Interviewer: The target is a periplasmic mercury ion-binding protein from an unclassified Psychrobacter, possibly just one domain of it: MEQKQSNLLMTVKLDVPTMNCVTCPITVTHSLKNVDGVKKAEVTYRTKSAVIIYDDTKTNAETLMKATTNAGYPSTLRR

The starting design is an 88-residue minibinder: MSDFDDLVREAIDFARSIEDDVEEAERNPEKAEEVVRKAKEKLSELVSKLARAAASSDDEDEIETAKNIIKNFRDYIEEVMERFARMG

Predicted complex (target, then binder):
């Protein structure tokens, strides 16, 4: 049975200062997109950062930071 | 295996090759112009392939991935050019 439900989509910015290689954004993106609830992940080499849109009923910023950390790219929450 | 996945692997192989060349050029500045020229040529080829794949894809994730790879590789090459310009 299909239900209409309001999804709360949140946006978070993470700093990923160890993204010092050109392939690093590909790995970071995969680590984030593997997290259930992530809708979009834009990872930017120039600024060493990621912008994630996610469903906050399924995941949160701490889980996203753990995901990139487990992939070898520690991250911190940026305002 | 899709043609898009092959392009992503080609991008990864290119990136690893260029990073090795850049690291060596930091120790041997005379190689810097050659490394930049090689990287720009290969990037141009890869960009054309990725842009065509994105234009013909109906998969939003493929389109997003292609655009992100293109953007990040261009930014990397520009950073390398700026770095080497300071070397002399």

Where do they meet?

Designer: Binder helix 1 lies against V22, in a target loop, and I26, in a target helix. Binder helix 3 reaches from the target's K33 across strand residues E42 to T44 and on to Y45 and R46. All structures and binding outcomes here are computed predictions, not measurements.

Interviewer: What does the first step, E19D/E79D, do?

Designer: Predicted binding is improved, and the pair gives us the running best. Both replacements shorten an acidic side chain. In helix 1, D19 keeps the hydrogen bond to the backbone of target V22 and adds contact with neighbouring C21. In helix 3, D79 still hydrogen-bonds to target Y45, while binder I69 settles against target I26. Shorter side chains may allow a closer fit, but neither replacement can take the credit alone.

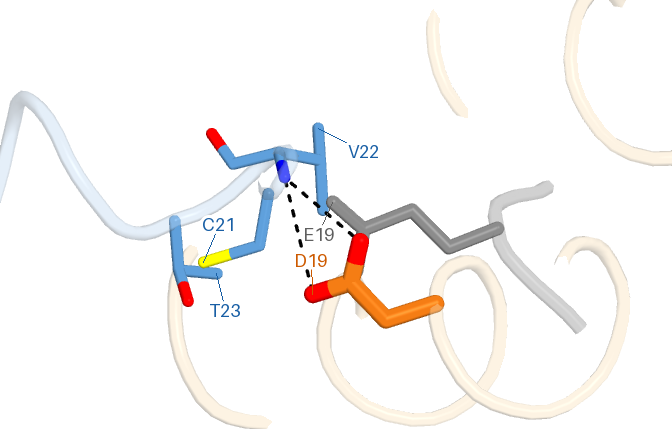
E19D beside target C21, V22 and T23, with the old side chain gray, the new one orange and target residues blue. The close-ups each come from a single predicted structure, whose polar contacts are dashed; the text counts only contacts that most of the models share.

Interviewer: What about D19P/E64D?

Designer: That is predicted to bind far worse. P19 lets go of the target loop, and binder Y76 loses target C21. In helix 3, D64 makes fuller contact with target K40, without compensating. Proline cannot reproduce aspartate's side-chain hydrogen bonding, so position 19 is the likelier cause.

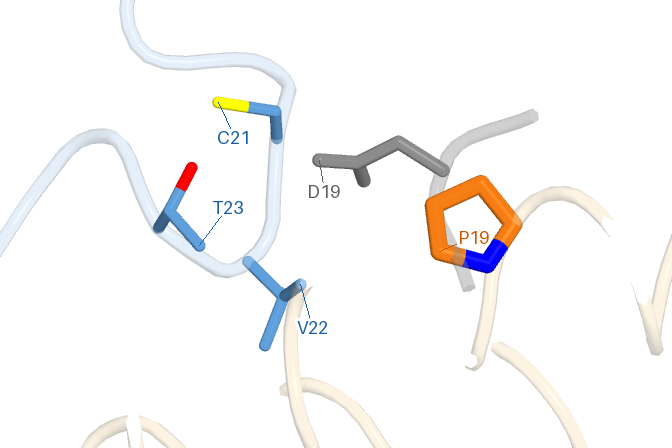
D19P with target C21, V22 and T23.

Interviewer: And D75P, in helix 3?

Designer: It is a better predicted binder and becomes the running best. D75 lay against target R46, whereas P75 only grazes Y45 and R46. The gains come in helix 1, where D5 and V8 engage target H30, and I18 meets target V22 as A15 and D19 lose contact with its side chain. Proline usually disturbs a helix, so it may be changing how the whole binder sits.

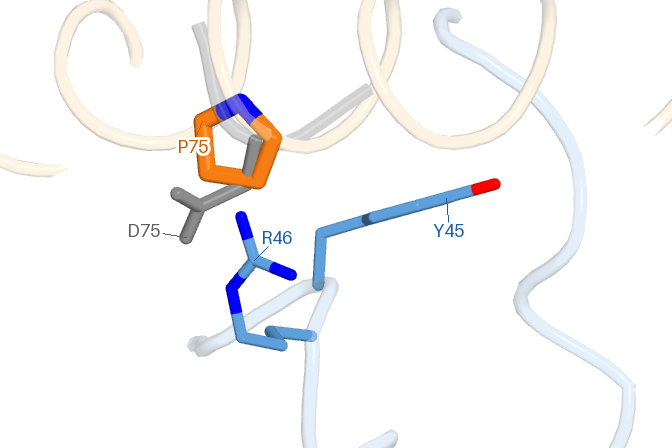
D75P beside target Y45 and R46.

Interviewer: How does A15L/P75A fare?

Designer: Predicted binding is sharply reduced. L15 in helix 1 touches target V22 as well as T23, and A75 stays as peripheral as proline. However, the newly gained contacts of binder D5, V8 and I18 disappear. Leucine may be too bulky, or the fit may depend on proline.

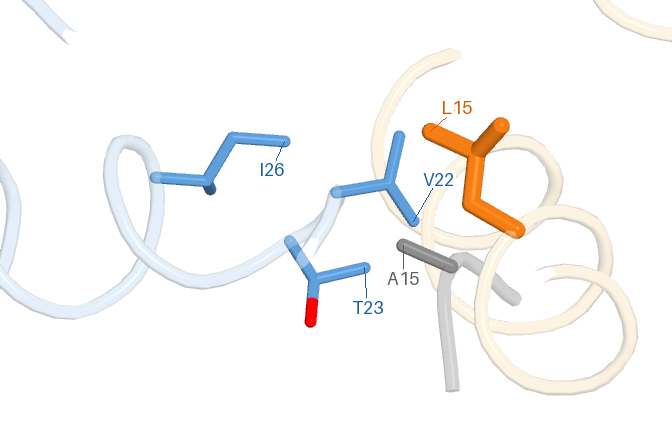
A15L with target V22, T23 and I26.

Interviewer: Next is D19A/K71F.

Designer: It is expected to be a much weaker binder, and no reliable bound arrangement emerges. D19 had been hydrogen-bonding to target V22 and T23. K71, in helix 3, had a salt bridge to target E42 and a hydrogen bond to T44. Neither new side chain can make those polar interactions.

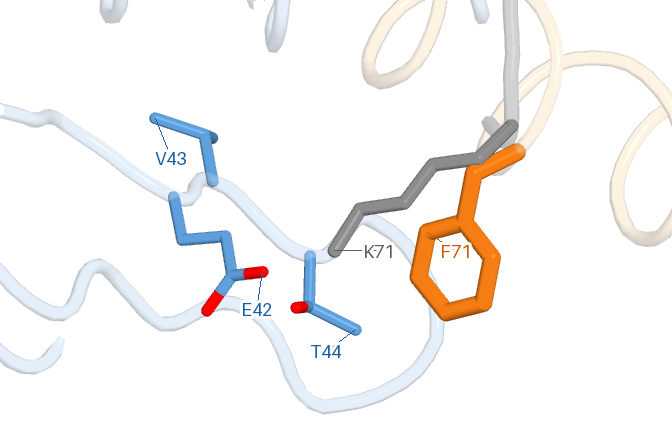
K71F beside target E42, V43 and T44.

Interviewer: What happens with A15G?

Designer: It is predicted to destabilize the complex greatly. Alanine rested on target T23, but glycine only brushes the loop, and binder D19 loses its bond to the T23 backbone. The methyl group probably both fills a small space and steadies helix 1.

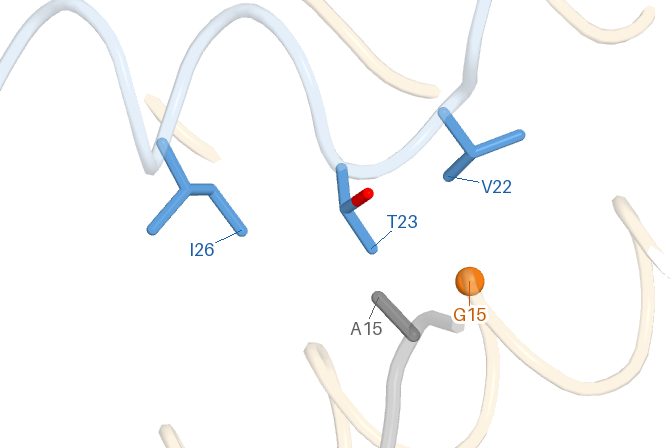
A15G with target V22, T23 and I26.

Interviewer: And K71R?

Designer: Predicted binding is essentially unchanged, so the running best stays. Arginine keeps the salt bridge to target E42 but drops the hydrogen bond to T44, which suggests that bond is dispensable.

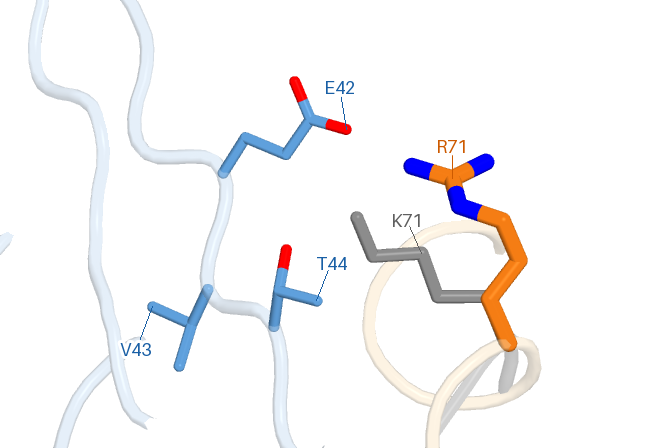
K71R beside target E42, V43 and T44.

Interviewer: What comes of D19A/I69V?

Designer: A far poorer predicted binder, again without a dependable docked position. Alanine gives up the hydrogen bonds to the target loop, and valine shortens the helix 3 side chain that lay against target I26. Both D19A designs fare this way, which implicates position 19 without isolating it.

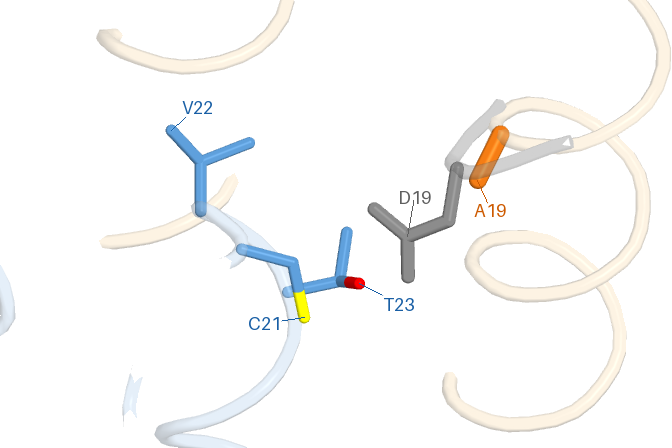
D19A with target C21, V22 and T23.

Interviewer: How about D5E/P75D?

Designer: This pair is predicted to bind worse. D75 forms a salt bridge with target R46, but E5 fails to keep the hydrogen bond to target H30, and binder V8 loses H30 too. The local charge pair seems not to make up for a looser helix 1.

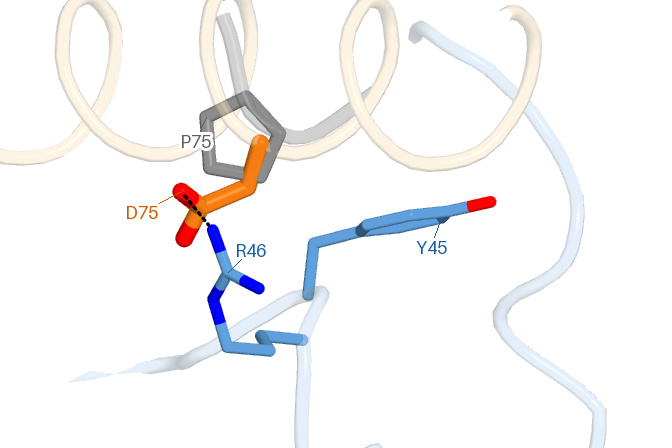
P75D beside target Y45 and R46.

Interviewer: What does D61G/K71R do?

Designer: Predicted binding stays about level, and neither replacement is kept. G61 in helix 3 gives up the salt bridge to target K33, and R71 here makes no lasting target contact. L46 in the binder picks up target I26. Apparently the salt bridges at 61 and 71 contribute little, perhaps because water competes for them.

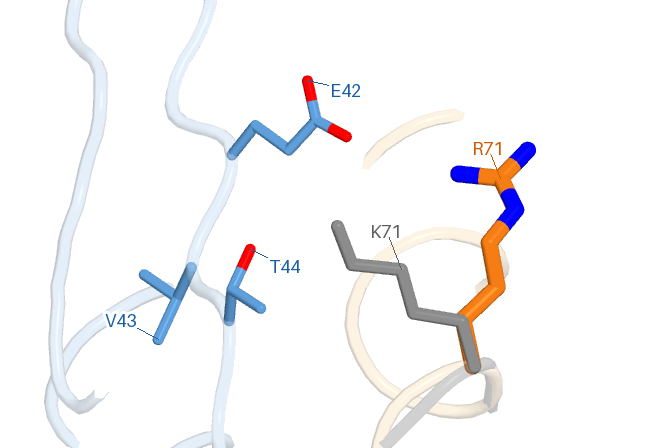
K71R with target E42, V43 and T44.

Interviewer: And V8Y/I69L?

Designer: Predicted binding is greatly reduced. Y8 in helix 1 reaches target T29 as well as H30, and L69 still meets target I26. Yet binder L43, in helix 2, loses target V22, and binder N68 loses a hydrogen bond to target T29. The altered shapes may shift the docking, though either replacement could be responsible.

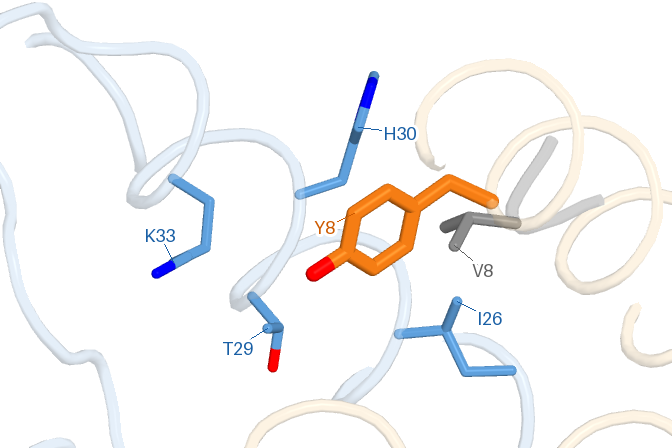
V8Y with target I26, T29, H30 and K33.

Interviewer: What about T65D, in helix 3?

Designer: It is expected to be a far weaker binder. Threonine only skimmed target T29 and K33, while aspartate makes a salt bridge with K33. Meanwhile binder D5 loses target H30, and binder D19 loses the backbone of target T23. The new charge pair may draw the binder out of its better alignment.

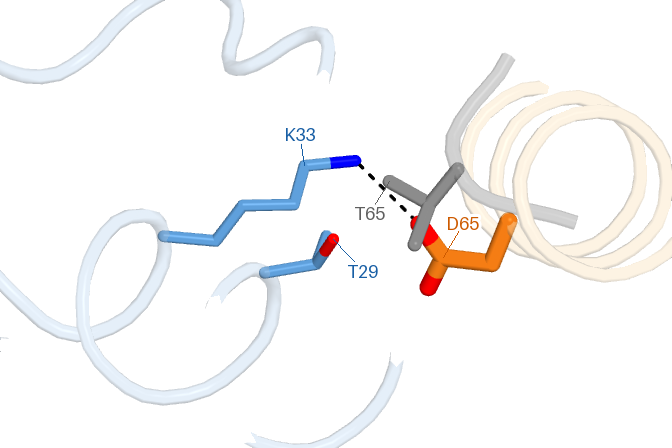
T65D beside target T29 and K33.

Interviewer: Where does K71R/Y76F lead?

Designer: It is predicted to stabilize the complex, and both replacements enter the running best. R71 hardly reaches target E42. In helix 3, F76 keeps tyrosine's contacts with target C21, V22 and Y45, while the backbone of binder A15 gains a hydrogen bond to target T23. Since K71R alone made little difference, Y76F probably drives the gain. A ring without a hydroxyl may suit this largely nonpolar patch.

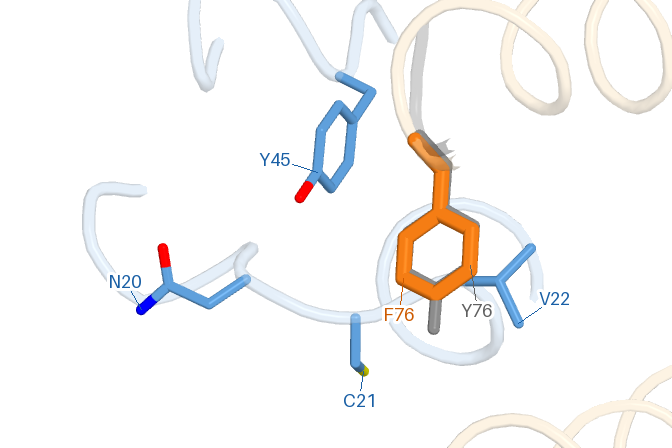
Y76F with target N20, C21, V22 and Y45.

Interviewer: From there, what does T65D/P75D do?

Designer: It is predicted to bind much worse. The aspartates form salt bridges with target K33 and R46, the latter a residue P75 now rests against. But binder D5 and V8 leave target H30, and the new A15 backbone bond goes. Charge pairs along helix 3 again seem a poor trade for helix 1 contacts.

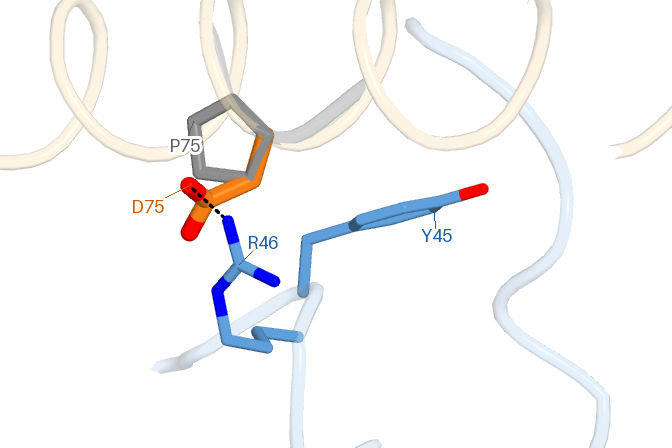
P75D beside target Y45 and R46.

Interviewer: And I12V/P75D?

Designer: Predicted binding is heavily reduced. In helix 1, I12 spanned target I26 and T27, whereas the smaller valine reaches only I26. D75 pairs with target R46, and the contacts with target H30 vanish again. Both replacements may contribute.

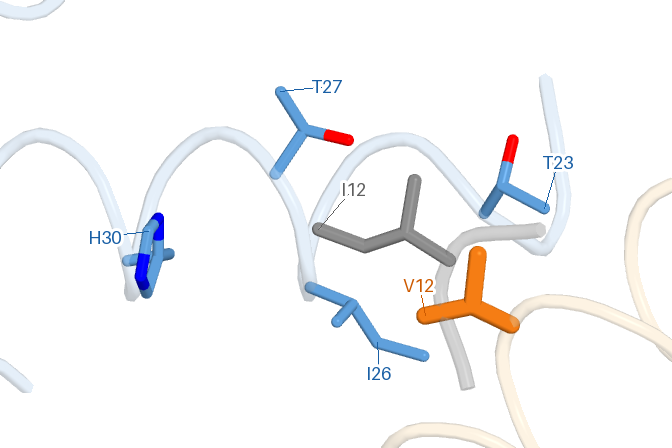
I12V with target T23, I26, T27 and H30.

Interviewer: What about D6R/P75D?

Designer: That is a much poorer predicted binder. Position 6, in helix 1, stays clear of the target with either side chain. D75 touches target R46 without a salt bridge, and helix 1 loses the same H30 contacts and A15 bond. This recurring pattern points to the loss of proline, though an indirect effect of R6 remains possible.

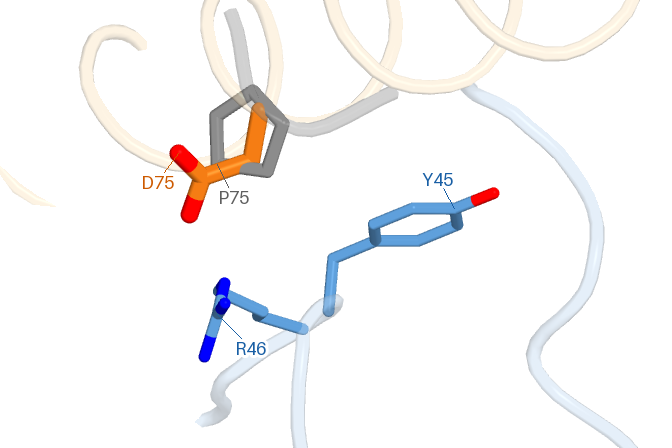
P75D with target Y45 and R46.

Interviewer: How does F14V/G88Q fare?

Designer: It is expected to be a weaker binder. Position 14 is in helix 1 and position 88 ends the chain, and neither holds the target before or after. Even so, binder D5 and V8 lose target H30. The contacts do not explain why, but losing the large phenylalanine might loosen the binder's own fold.

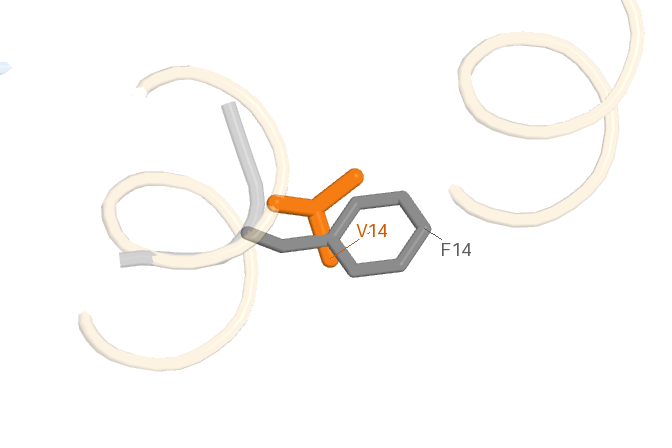
F14V, with no target residue close enough to be drawn.

Interviewer: And I12V/A66L?

Designer: The pair is predicted to destabilize the complex considerably. V12 again loses target T27, and the backbones of binder A15 and R16 lose their hydrogen bonds to target T23. L66 in helix 3, like the alanine before it, stays off the target. Isoleucine's reach probably matters, although leucine could also crowd the binder's interior.

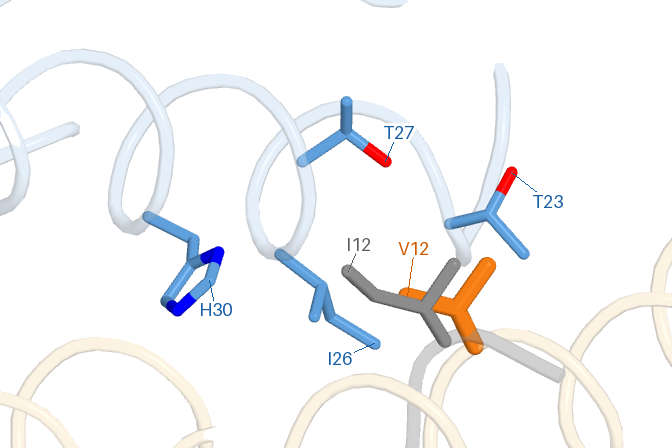
I12V beside target T23, I26, T27 and H30.

Interviewer: Which design is best overall?

Designer: The one carrying E19D/K71R/D75P/Y76F/E79D. It is predicted to bind far better than the start, with a confidently modelled interface.

Its sequence is: MSDFDDLVREAIDFARSIDDDVEEAERNPEKAEEVVRKAKEKLSELVSKLARAAASSDDEDEIETAKNIIRNFRPFIEDVMERFARMG

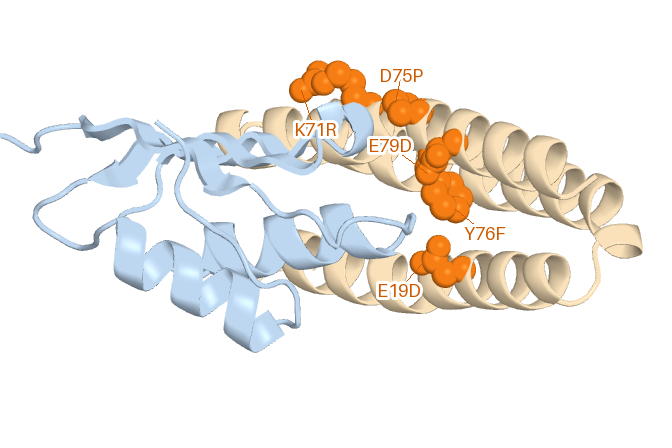
The whole final complex, with the target pale blue, the binder pale orange and side chains that differ from the start as orange spheres.

Interviewer: So what does this target want from a binder?

Designer: The predictions favor a close fit around the target's C21, V22 and T23. That means a short hydrogen-bonding aspartate at binder position 19, alanine at 15, and nonpolar I18, L43, F73 and F76 around target V22. Along the target helix, they favor isoleucines at binder positions 12 and 69 against I26, with D5 and V8 meeting H30.

On helix 3, they favor proline at 75. The best design also uses N68 and N72 to hydrogen-bond to the backbone at target V43, and N72 and D79 to hold target Y45, though the asparagines are never varied. Position 71 accepts lysine or arginine, and the salt bridge from 61 appears optional.

The predictions argue against removing the polar side chain at 19, resizing residues 8, 12 or 15, and placing aspartate at 65 or 75, although several of those lessons rest on paired replacements. Above all, they disfavor gaining a salt bridge at the cost of helix 1's hold on the target's T23 and H30.